Scientist: The target is the regulatory protein GemA from Thermodesulfobacteriota, possibly just one domain of it: MDRNAMLAKIHIGRKTMGWDEDAYRDVLRGRYGVDSAAKLKPADLADMCAYLAGQGVSFKPAAKAKEKARWYAIPDRTPHCQQKRYIAALWRALGWKASGLDTRCKKQFGVDKFLWLHDQDKLQILAKDLHNRCKKRGIDPTPC

The starting design is a 91-residue minibinder: MSLREFRRALSRLYFEYLINNNYEAFDRALDNLLREADRYAPGDPDFSELVRFVRRFRRELRRNPTKENLSAAFDEVFDEIDRYRRRRRRQ

A model of the two together, with the target as the first chain:
């Protein structure tokens, strides 16, 4: 009974059920009286996994790890974090590999990593280009 | 208005600004959003505090609305939204 394995199943279940953070917290409070998964006892973790299975969640692994490789992660406290997350979201929406964003910045601006691009004019050029490409392909560039 | 709706509207305003570089349109739309948030019944004092926080940043931006200052302000606002979410998770 591996705690990390049960937590992974719970994360799968959250995504399958479409729970945002607030909904997830409500489930934890309502079923177990805690406000964090870190406070769940092993029996509660097992019960949560069983509950999710009863709701129809399948715990088949593997495909989700492949999809995470397509997302360019912007760490918290990165300068211009929200702007960079928007640009990365446009890049992902165009169906392009996350690593290509660094390649684009190196070729166009001479900056090896997108995370190191801080010039507001250059960030705006990139945002406008990606936005226009989304529009041309019928992709809604509006964030959710 | 819910926290989710407020966050989404804020994001839309900022991202439109990133594309059109029109601070006046951004500020007008933000004012409308904040007025709409004020009409929300004050049954959630943490949400009211968040709205007051965003209004303070709007005042600071009006003094010097550079691209750098808007980006920094939005990072701070979203940090505050995350702090509010953490309070709700602990409750």
């Amino acid at each position: 009974m591996d705690r990390n394995a049960m937590l992974a199943k719970i994360h799968i279940g959250r995504k399958t059920m479409g729970w945002d953070e607030d909904a997830y917290r409500d489930v934890l409070r309502g079923r177990y009286g805690v406000d964090s998964a870190a406070k769940l006892k092993p029996a509660d973790l097992a019960d949560m996994c069983a509950y999710l299975a009863g709701q129809g969640v399948s715990f088949k692994p593997a495909a989700k790890a492949k999809e995470k490789a397509r997302w360019y992660a912007i760490p918290d406290r990165t300068p211009h974090c929200q702007q960079k997350r928007y640009i990365a979201a446009l890049w992902r929406a165009l169906g392009w590999k996350a690593s290509g964003l660094d390649t684009r910045c190196k070729k166009q601006f001479g900056v090896d990593k997108f995370l190191w691009l801080h010039d507001q004019d250059k960030l705006q050029i990139l945002a406008k280009d990606l936005h226009n490409r989304c529009k041309k392909r019928g992709i809604d560039p509006t964030p959710c | 208005m819910s926290l989710r709706e407020f966050r989404r509207a804020l994001s839309r305003l900022y991202f439109e600004y990133l594309i059109n570089n029109n601070y006046e349109a951004f500020d007008r739309a933000l004012d409308n959003l904040l007025r709409e948030a004020d009409r929300y019944a004050p049954g959630d004092p943490d949400f009211s505090e968040l709205v007051r926080f965003v209004r303070r940043f709007r005042r600071e931006l009006r003094r010097n609305p550079t691209k750098e200052n808007l980006s920094a302000a939005f990072d701070e606002v979203f940090d505050e939204i995350d702090r509010y979410r953490r309070r709700r998770r602990r409750q």

Where do they meet?

Colleague: The binder's first and fourth helices face target helices carrying Gln82, Gln83, Tyr86 and Gln120 to His131, flanked by loops around His80 and Thr142. All structures and binding changes here are computed, and none is confirmed by measurement.

Scientist: Take the binder mutations L18S and I19V. Leu18 rests on target Gln83, with a backbone hydrogen bond to Gln124, and Ile19 covers Ala127, Lys128 and His131. Should this design keep, gain or lose binding?

Colleague: It is likely to lose binding, so the start remains our working design. Ser18 only grazes the target, and Val19 retains just His131. Shrinking both side chains probably leaves this patch underfilled.

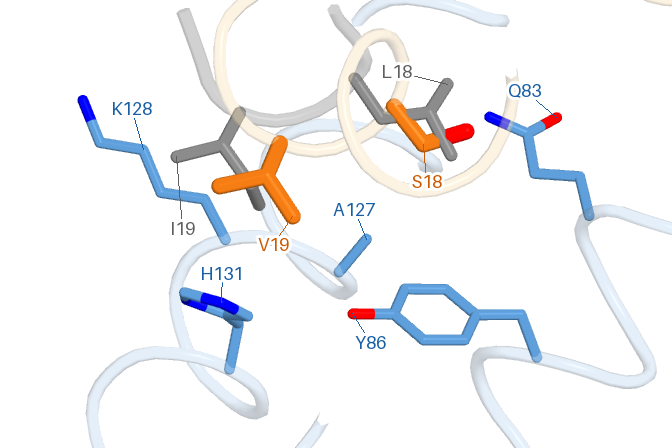
L18S and I19V near target Gln83, Tyr86 and His131, with old side chains gray, new ones orange and target residues blue. These views use one predicted model apiece and draw its polar contacts as dashes; the text counts only contacts that most of the models share.

Scientist: Consider E68V, S71G and Q91I. Ser71 sits against target His80 and hydrogen-bonds to it, while Glu68 brushes His80 and Gln120, and Gln91 brushes Arg29. Is predicted binding diminished?

Colleague: Yes, greatly, and no reliable complex emerges. Glycine cannot make serine's side-chain bond and tends to loosen helices, though the other mutations may contribute.

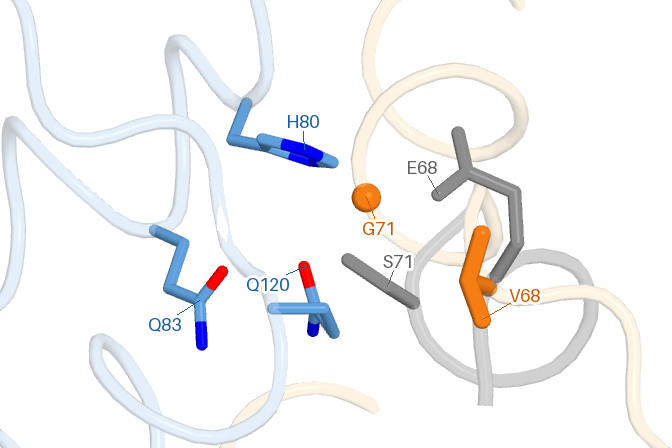
S71G and E68V near target His80, Gln83 and Gln120.

Scientist: Now pair S71G with R90K, where Arg90 has no lasting target contact. Summarise the expected consequence.

Colleague: Much reduced binding, again without a dependable pose. Since R90K is conservative, suspicion falls on the shared glycine, although it is never tested alone.

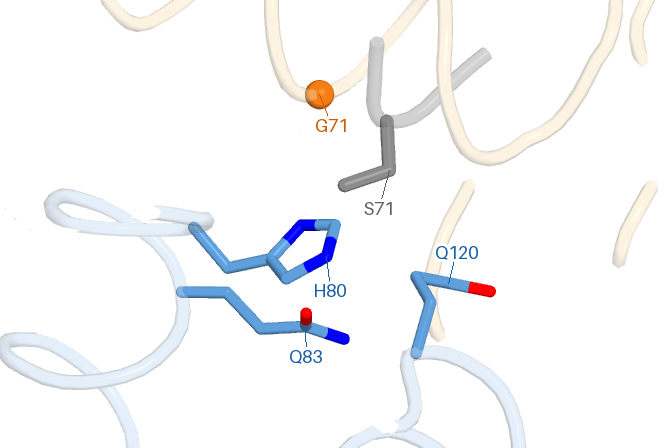
S71G beside target His80, Gln83 and Gln120.

Scientist: What about R12Y, F74Y and F78L? Arg12 lies against target Thr142, Phe78 lies against Gln82, and Phe74 skims Gln82. Is binding kept, gained or lost?

Colleague: A large loss is likely, and the binder cannot be placed with confidence. Replacing a flexible cation with a ring may disturb the Thr142 contact, but the phenylalanine changes could matter as much.

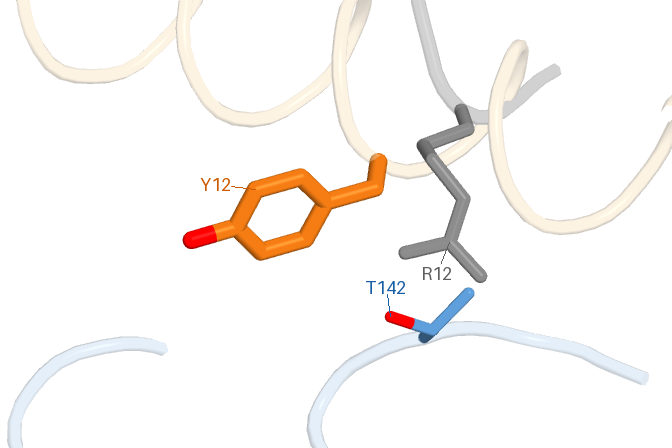
R12Y beside target Thr142.

Scientist: In I19Y with D75Y, Ile19 is the residue covering target Ala127, Lys128 and His131, and Asp75 hydrogen-bonds to the backbone of His80, Cys81 and Gln82. Is binding diminished?

Colleague: Yes, severely in the prediction, which gives no trustworthy pose. A compact carboxylate suits the backbone amides at a helix's start, an arrangement tyrosine is unlikely to reproduce. Tyr19 may also crowd its patch.

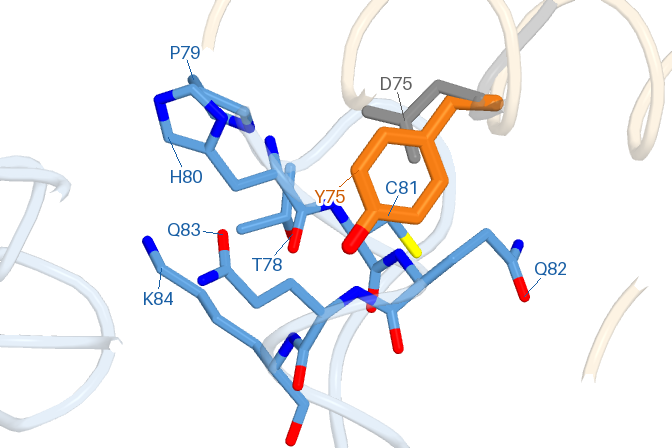
D75Y, laid onto the earlier design's pose, beside target Thr78 through Lys84.

Scientist: Summarise the effect of R88N and R89E. Arg88 makes no regular contact, and Arg89 just reaches target Glu21 and Arg29.

Colleague: Essentially unaltered predicted binding, so the working design stays. The pose shifts, but neither new residue settles on the target, suggesting these positions contribute little.

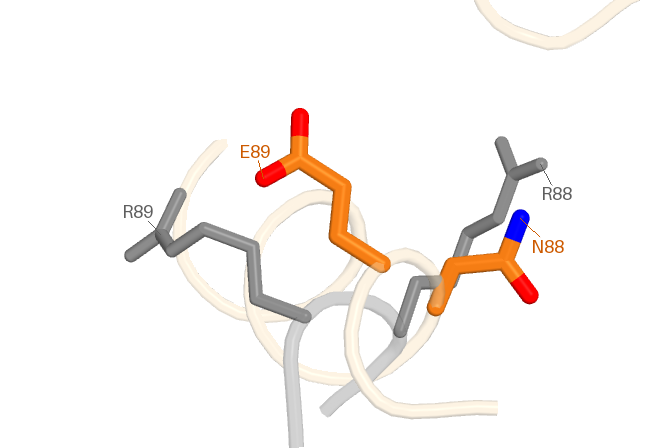
R88N and R89E, with the old binder laid onto the new pose and no target residue close enough to draw.

Scientist: Take L18A and E68K. Leu18 meets target Gln83 and Gln124, while Glu68 lightly touches His80 and Gln120. Which way should binding go?

Colleague: It is likely to weaken. Ala18 keeps the backbone bond to Gln124 and, along with Ile19, now touches target Tyr86, but it gives up Gln83. Lys68 makes no sustained contact. A methyl group may be too small to replace leucine.

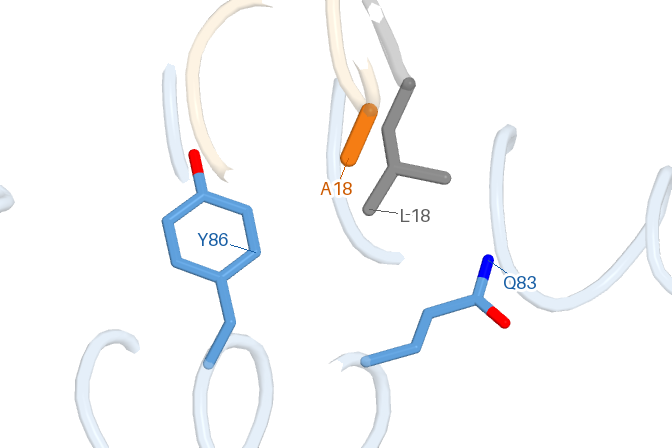
L18A near target Gln83 and Tyr86.

Scientist: Next come I19L and N21E, changing the isoleucine on target Ala127, Lys128 and His131 and an asparagine that grazes Gln124. Is binding diminished?

Colleague: Yes, it is modelled as weaker, and the pose is uncertain. Leucine branches differently from isoleucine and might fit less well, but the added charge could equally be responsible.

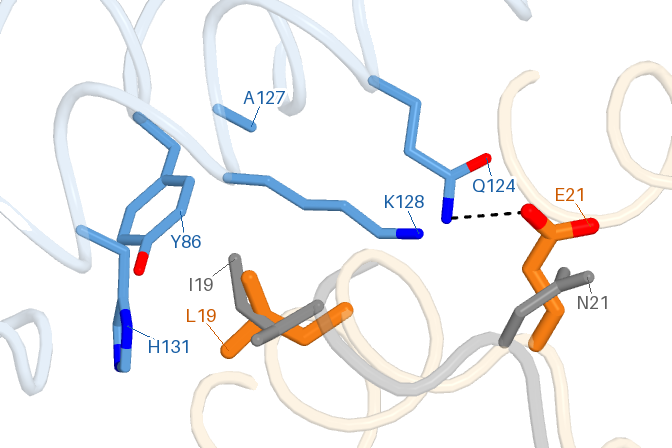
I19L and N21E near target Tyr86, Gln124, Ala127, Lys128 and His131.

Scientist: Summarise F15N, I19V and D79Y. Phe15 rests on target Tyr86 and Pro143, Ile19 covers its usual patch, and Asp79 has no stable contact.

Colleague: Enhanced predicted binding, making this the working design. The pose shifts, and Tyr79 lies against target Asp76 and Arg77. Asn15 keeps Tyr86, Val19 keeps His131, and Tyr14 leaves Gln83. Binder Arg12 and Asn21 gain hydrogen bonds to Thr142 and Gln124, and binder Glu76 forms a salt bridge with Arg77. The new ring and smaller side chains may together allow better seating.

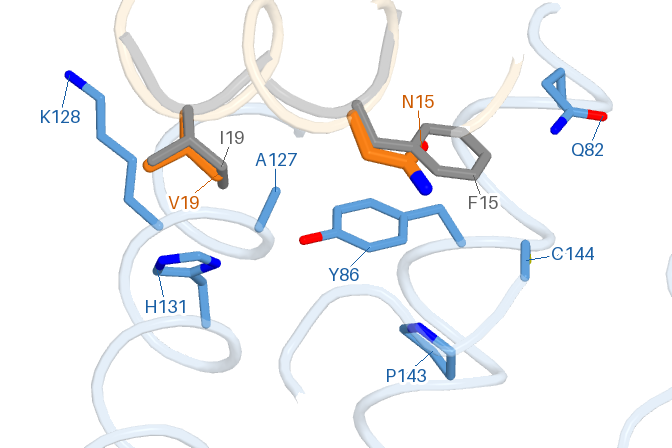
F15N and I19V near target Tyr86, His131 and Pro143.

Scientist: From there, consider K67E and F78Y. Lys67 touches target Gln120, forms a salt bridge with Asp121 and hydrogen-bonds to Gln124. Phe78 rests on Gln82. Is binding kept, gained or lost?

Colleague: A heavy loss is likely, with no credible pose. Glutamate would face Asp121 with a like charge, a plausible cause, though the added hydroxyl at 78 may also hurt.

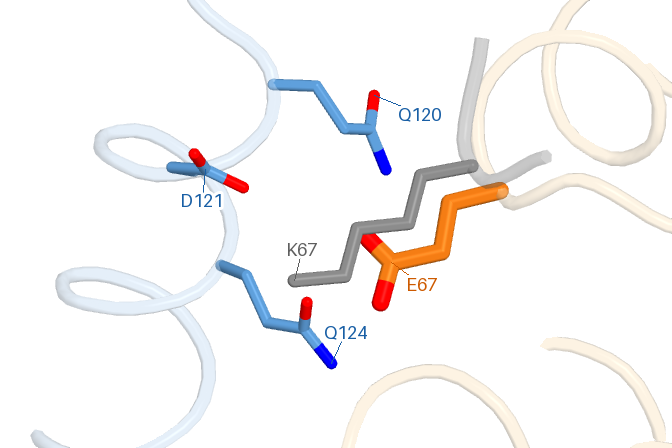
K67E beside target Gln120, Asp121 and Gln124.

Scientist: With S11A and Y17M, Ser11 hardly touches target Gln82 and Cys144, and Tyr17 has no consistent contact. Is binding diminished?

Colleague: No, it is predicted to be greatly enhanced, and this becomes the working design. Neither position gains contacts, so the explanation seems indirect. Binder Tyr14 returns to Gln83 with a hydrogen bond, and Leu18 presses against Gln124, while Asn21 loses its bond there. Alanine and methionine both favor helices and may steady the first one.

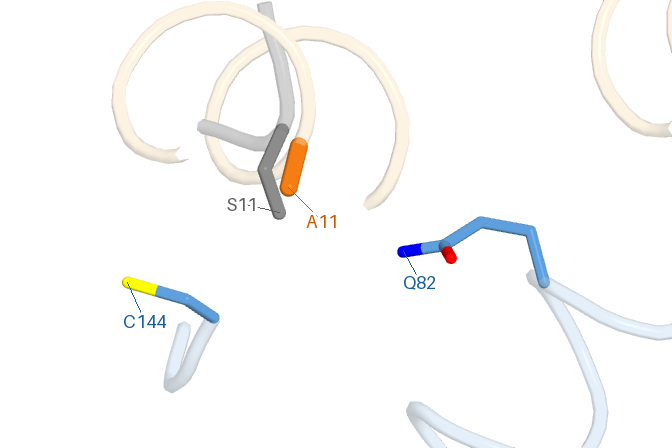
S11A near target Gln82 and Cys144.

Scientist: Summarise L18S with N21G. Leu18 now nestles among target Gln83, Tyr86, Gln124 and Ala127, and Asn21 brushes Gln124.

Colleague: Much reduced binding is expected. Ser18 holds only Gln83, and Gly21 still skims Gln124. Binder Asn15 and Val19 gain hydrogen bonds, but Tyr14 loses Gln83 and Asp75 loses its bond to the Gln82 backbone. Leucine's bulk probably helps position its neighbours.

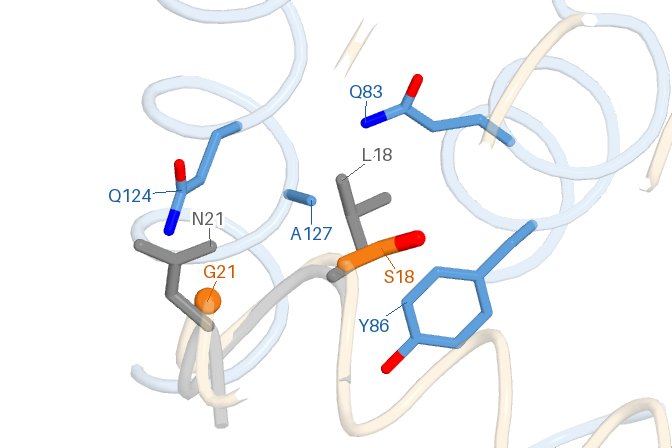
L18S and N21G near target Gln83, Tyr86, Gln124 and Ala127.

Scientist: Suppose L18S, removing those same leucine contacts, comes with N22D, at a loop position with no persistent contact. What should happen to binding?

Colleague: It is likely to fall sharply. Ser18 retains only the backbone bond to target Gln124, and Asp22 finds no partner. Binder Asn15 gains a bond to Gln82, but Tyr14 again loses Gln83, and Arg12 loses the Thr142 backbone. The recurring loss points toward the serine.

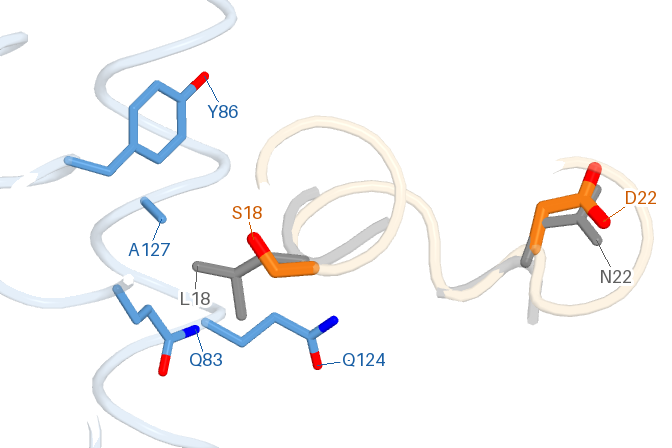
L18S and N22D, with target Gln83, Tyr86, Gln124 and Ala127.

Scientist: N15F, V19I and Y79D restore the starting residues. Asn15 currently touches target Tyr86 and bonds to the Pro143 backbone, Val19 meets Tyr86, Ala127, Lys128 and His131, and Tyr79 covers Asp76 and Arg77. Is binding diminished?

Colleague: Yes, the modelled drop is large. Phe15 touches Tyr86 and Pro143 without that bond, Ile19 misses Tyr86, and Asp79 disengages. Binder Arg12 also loses its links to Asp140 and the Thr142 backbone. This supports the trio as a set, without singling out a member.

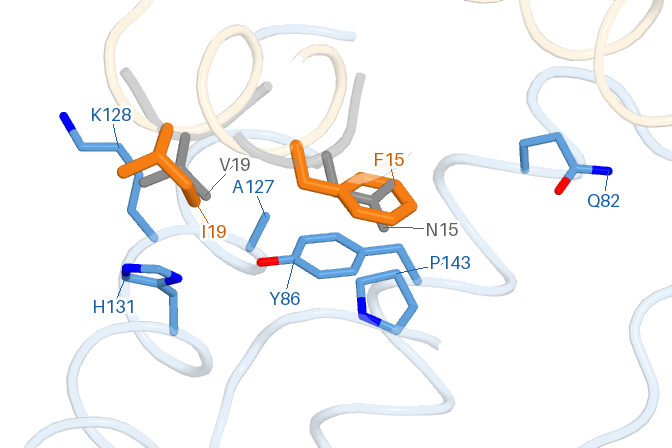
N15F and V19I near target Tyr86, Ala127, Lys128, His131 and Pro143.

Scientist: Summarise R7Q and R86N. Binder Arg7 hydrogen-bonds to target Gln82, and binder Arg86 forms a salt bridge with Asp76.

Colleague: Greatly reduced predicted binding. Neither replacement holds the target, and binder Arg12 and Asn15 lose their bonds to the backbone of Thr142 and Pro143. The shorter, neutral side chains apparently lack the reach or charge to secure the interface's edges.

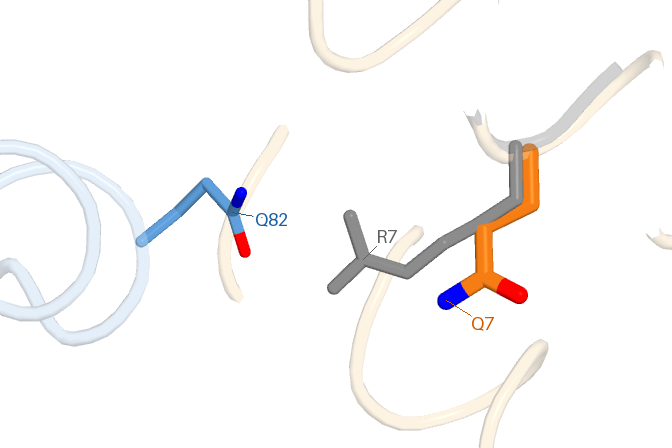
R7Q beside target Gln82.

Scientist: How about R12L and Y79S? Arg12 pairs with target Asp140 and hydrogen-bonds to Thr142, side chain and backbone alike. Tyr79 rests on Asp76 and Arg77. Is binding kept, gained or lost?

Colleague: A major loss is likely, with no convincing placement. Leucine cannot supply arginine's polar bonds, and serine lacks tyrosine's broad surface, so both flanks may be loosened.

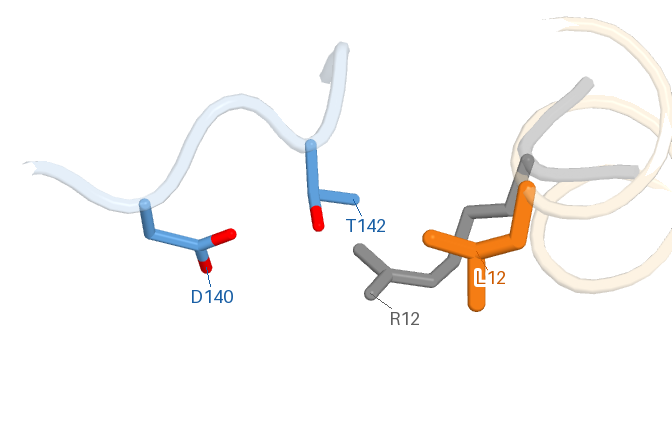
R12L near target Asp140 and Thr142.

Scientist: Take Y14F, L18N and F78M. Tyr14 touches target Gln82 and hydrogen-bonds to Gln83, Leu18 fills the patch from Gln83 to Ala127, and Phe78 meets Gln82. Is binding diminished?

Colleague: Yes, by prediction. Phe14 loses steady contact, perhaps for want of the hydroxyl. Asn18 bonds to Gln83 and Gln124 but leaves Tyr86 and Ala127, while Met78 keeps Gln82. New contacts from binder Asn21, Ser71 and Phe74 seemingly cannot offset these losses and the bonds lost by Arg12 and Asn15.

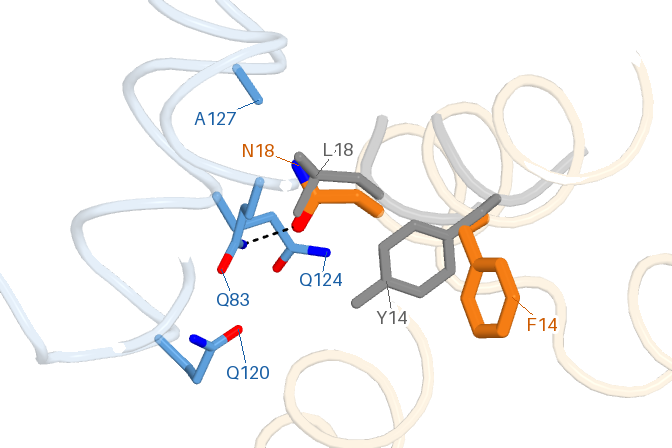
L18N and Y14F near target Gln83, Gln120, Gln124 and Ala127, with the old binder laid onto the new pose.

Scientist: Summarise Y14H and F78I, replacing the tyrosine on target Gln82 and Gln83 and the phenylalanine on Gln82.

Colleague: Much reduced binding is predicted. Both new residues still touch those glutamines, but His14 lacks the hydrogen bond to Gln83. Binder Leu18 slips off Gln124 and Ala127, and Asn15 loses its Pro143 bond, despite some gains elsewhere. The smaller side chains may seat the helices differently.

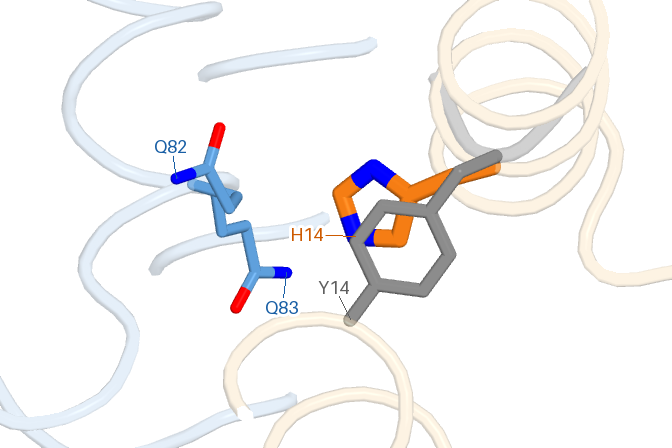
Y14H beside target Gln82 and Gln83.

Scientist: Which design is best overall?

Colleague: The one carrying S11A, F15N, Y17M, I19V and D79Y, with a confidently modelled interface and far better predicted binding than the start: MSLREFRRALARLYNEMLVNNNYEAFDRALDNLLREADRYAPGDPDFSELVRFVRRFRRELRRNPTKENLSAAFDEVFYEIDRYRRRRRRQ

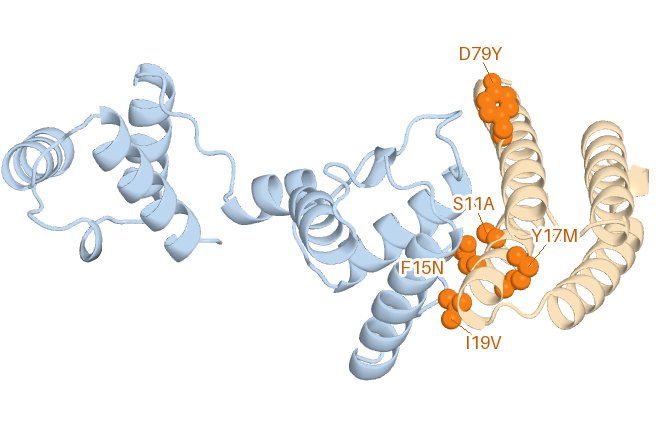
The final complex, with the target pale blue, the binder pale orange and side chains that differ from the start as orange spheres.

Scientist: So what does this target want from a binder?

Colleague: The predictions favor a snug nonpolar centre surrounded by specific polar contacts, though every design changes several residues, so individual roles are inferred. On the binder's first helix, that means leucine at 18 against target Gln83, Tyr86 and Ala127, with valine beside it at 19. Position 14 suits tyrosine, whose hydroxyl can reach Gln83, and 15 suits asparagine, bonding to the Pro143 backbone. Arginines at 7 and 12 serve Gln82 and the Asp140 loop, and the helix-forming pair Ala11 and Met17 seems to help indirectly.

On the fourth helix, they favor Lys67 facing target Asp121, Ser71 at His80, Asp75 against the backbone from His80 to Gln82, and Phe78 on Gln82. Binder Glu76, Tyr79 and Arg86 engage target Asp76 and Arg77. They argue against small or polar residues at 18, glycine at 71, bulk at 75, reversed charge at 67, and removing the arginines that reach the target.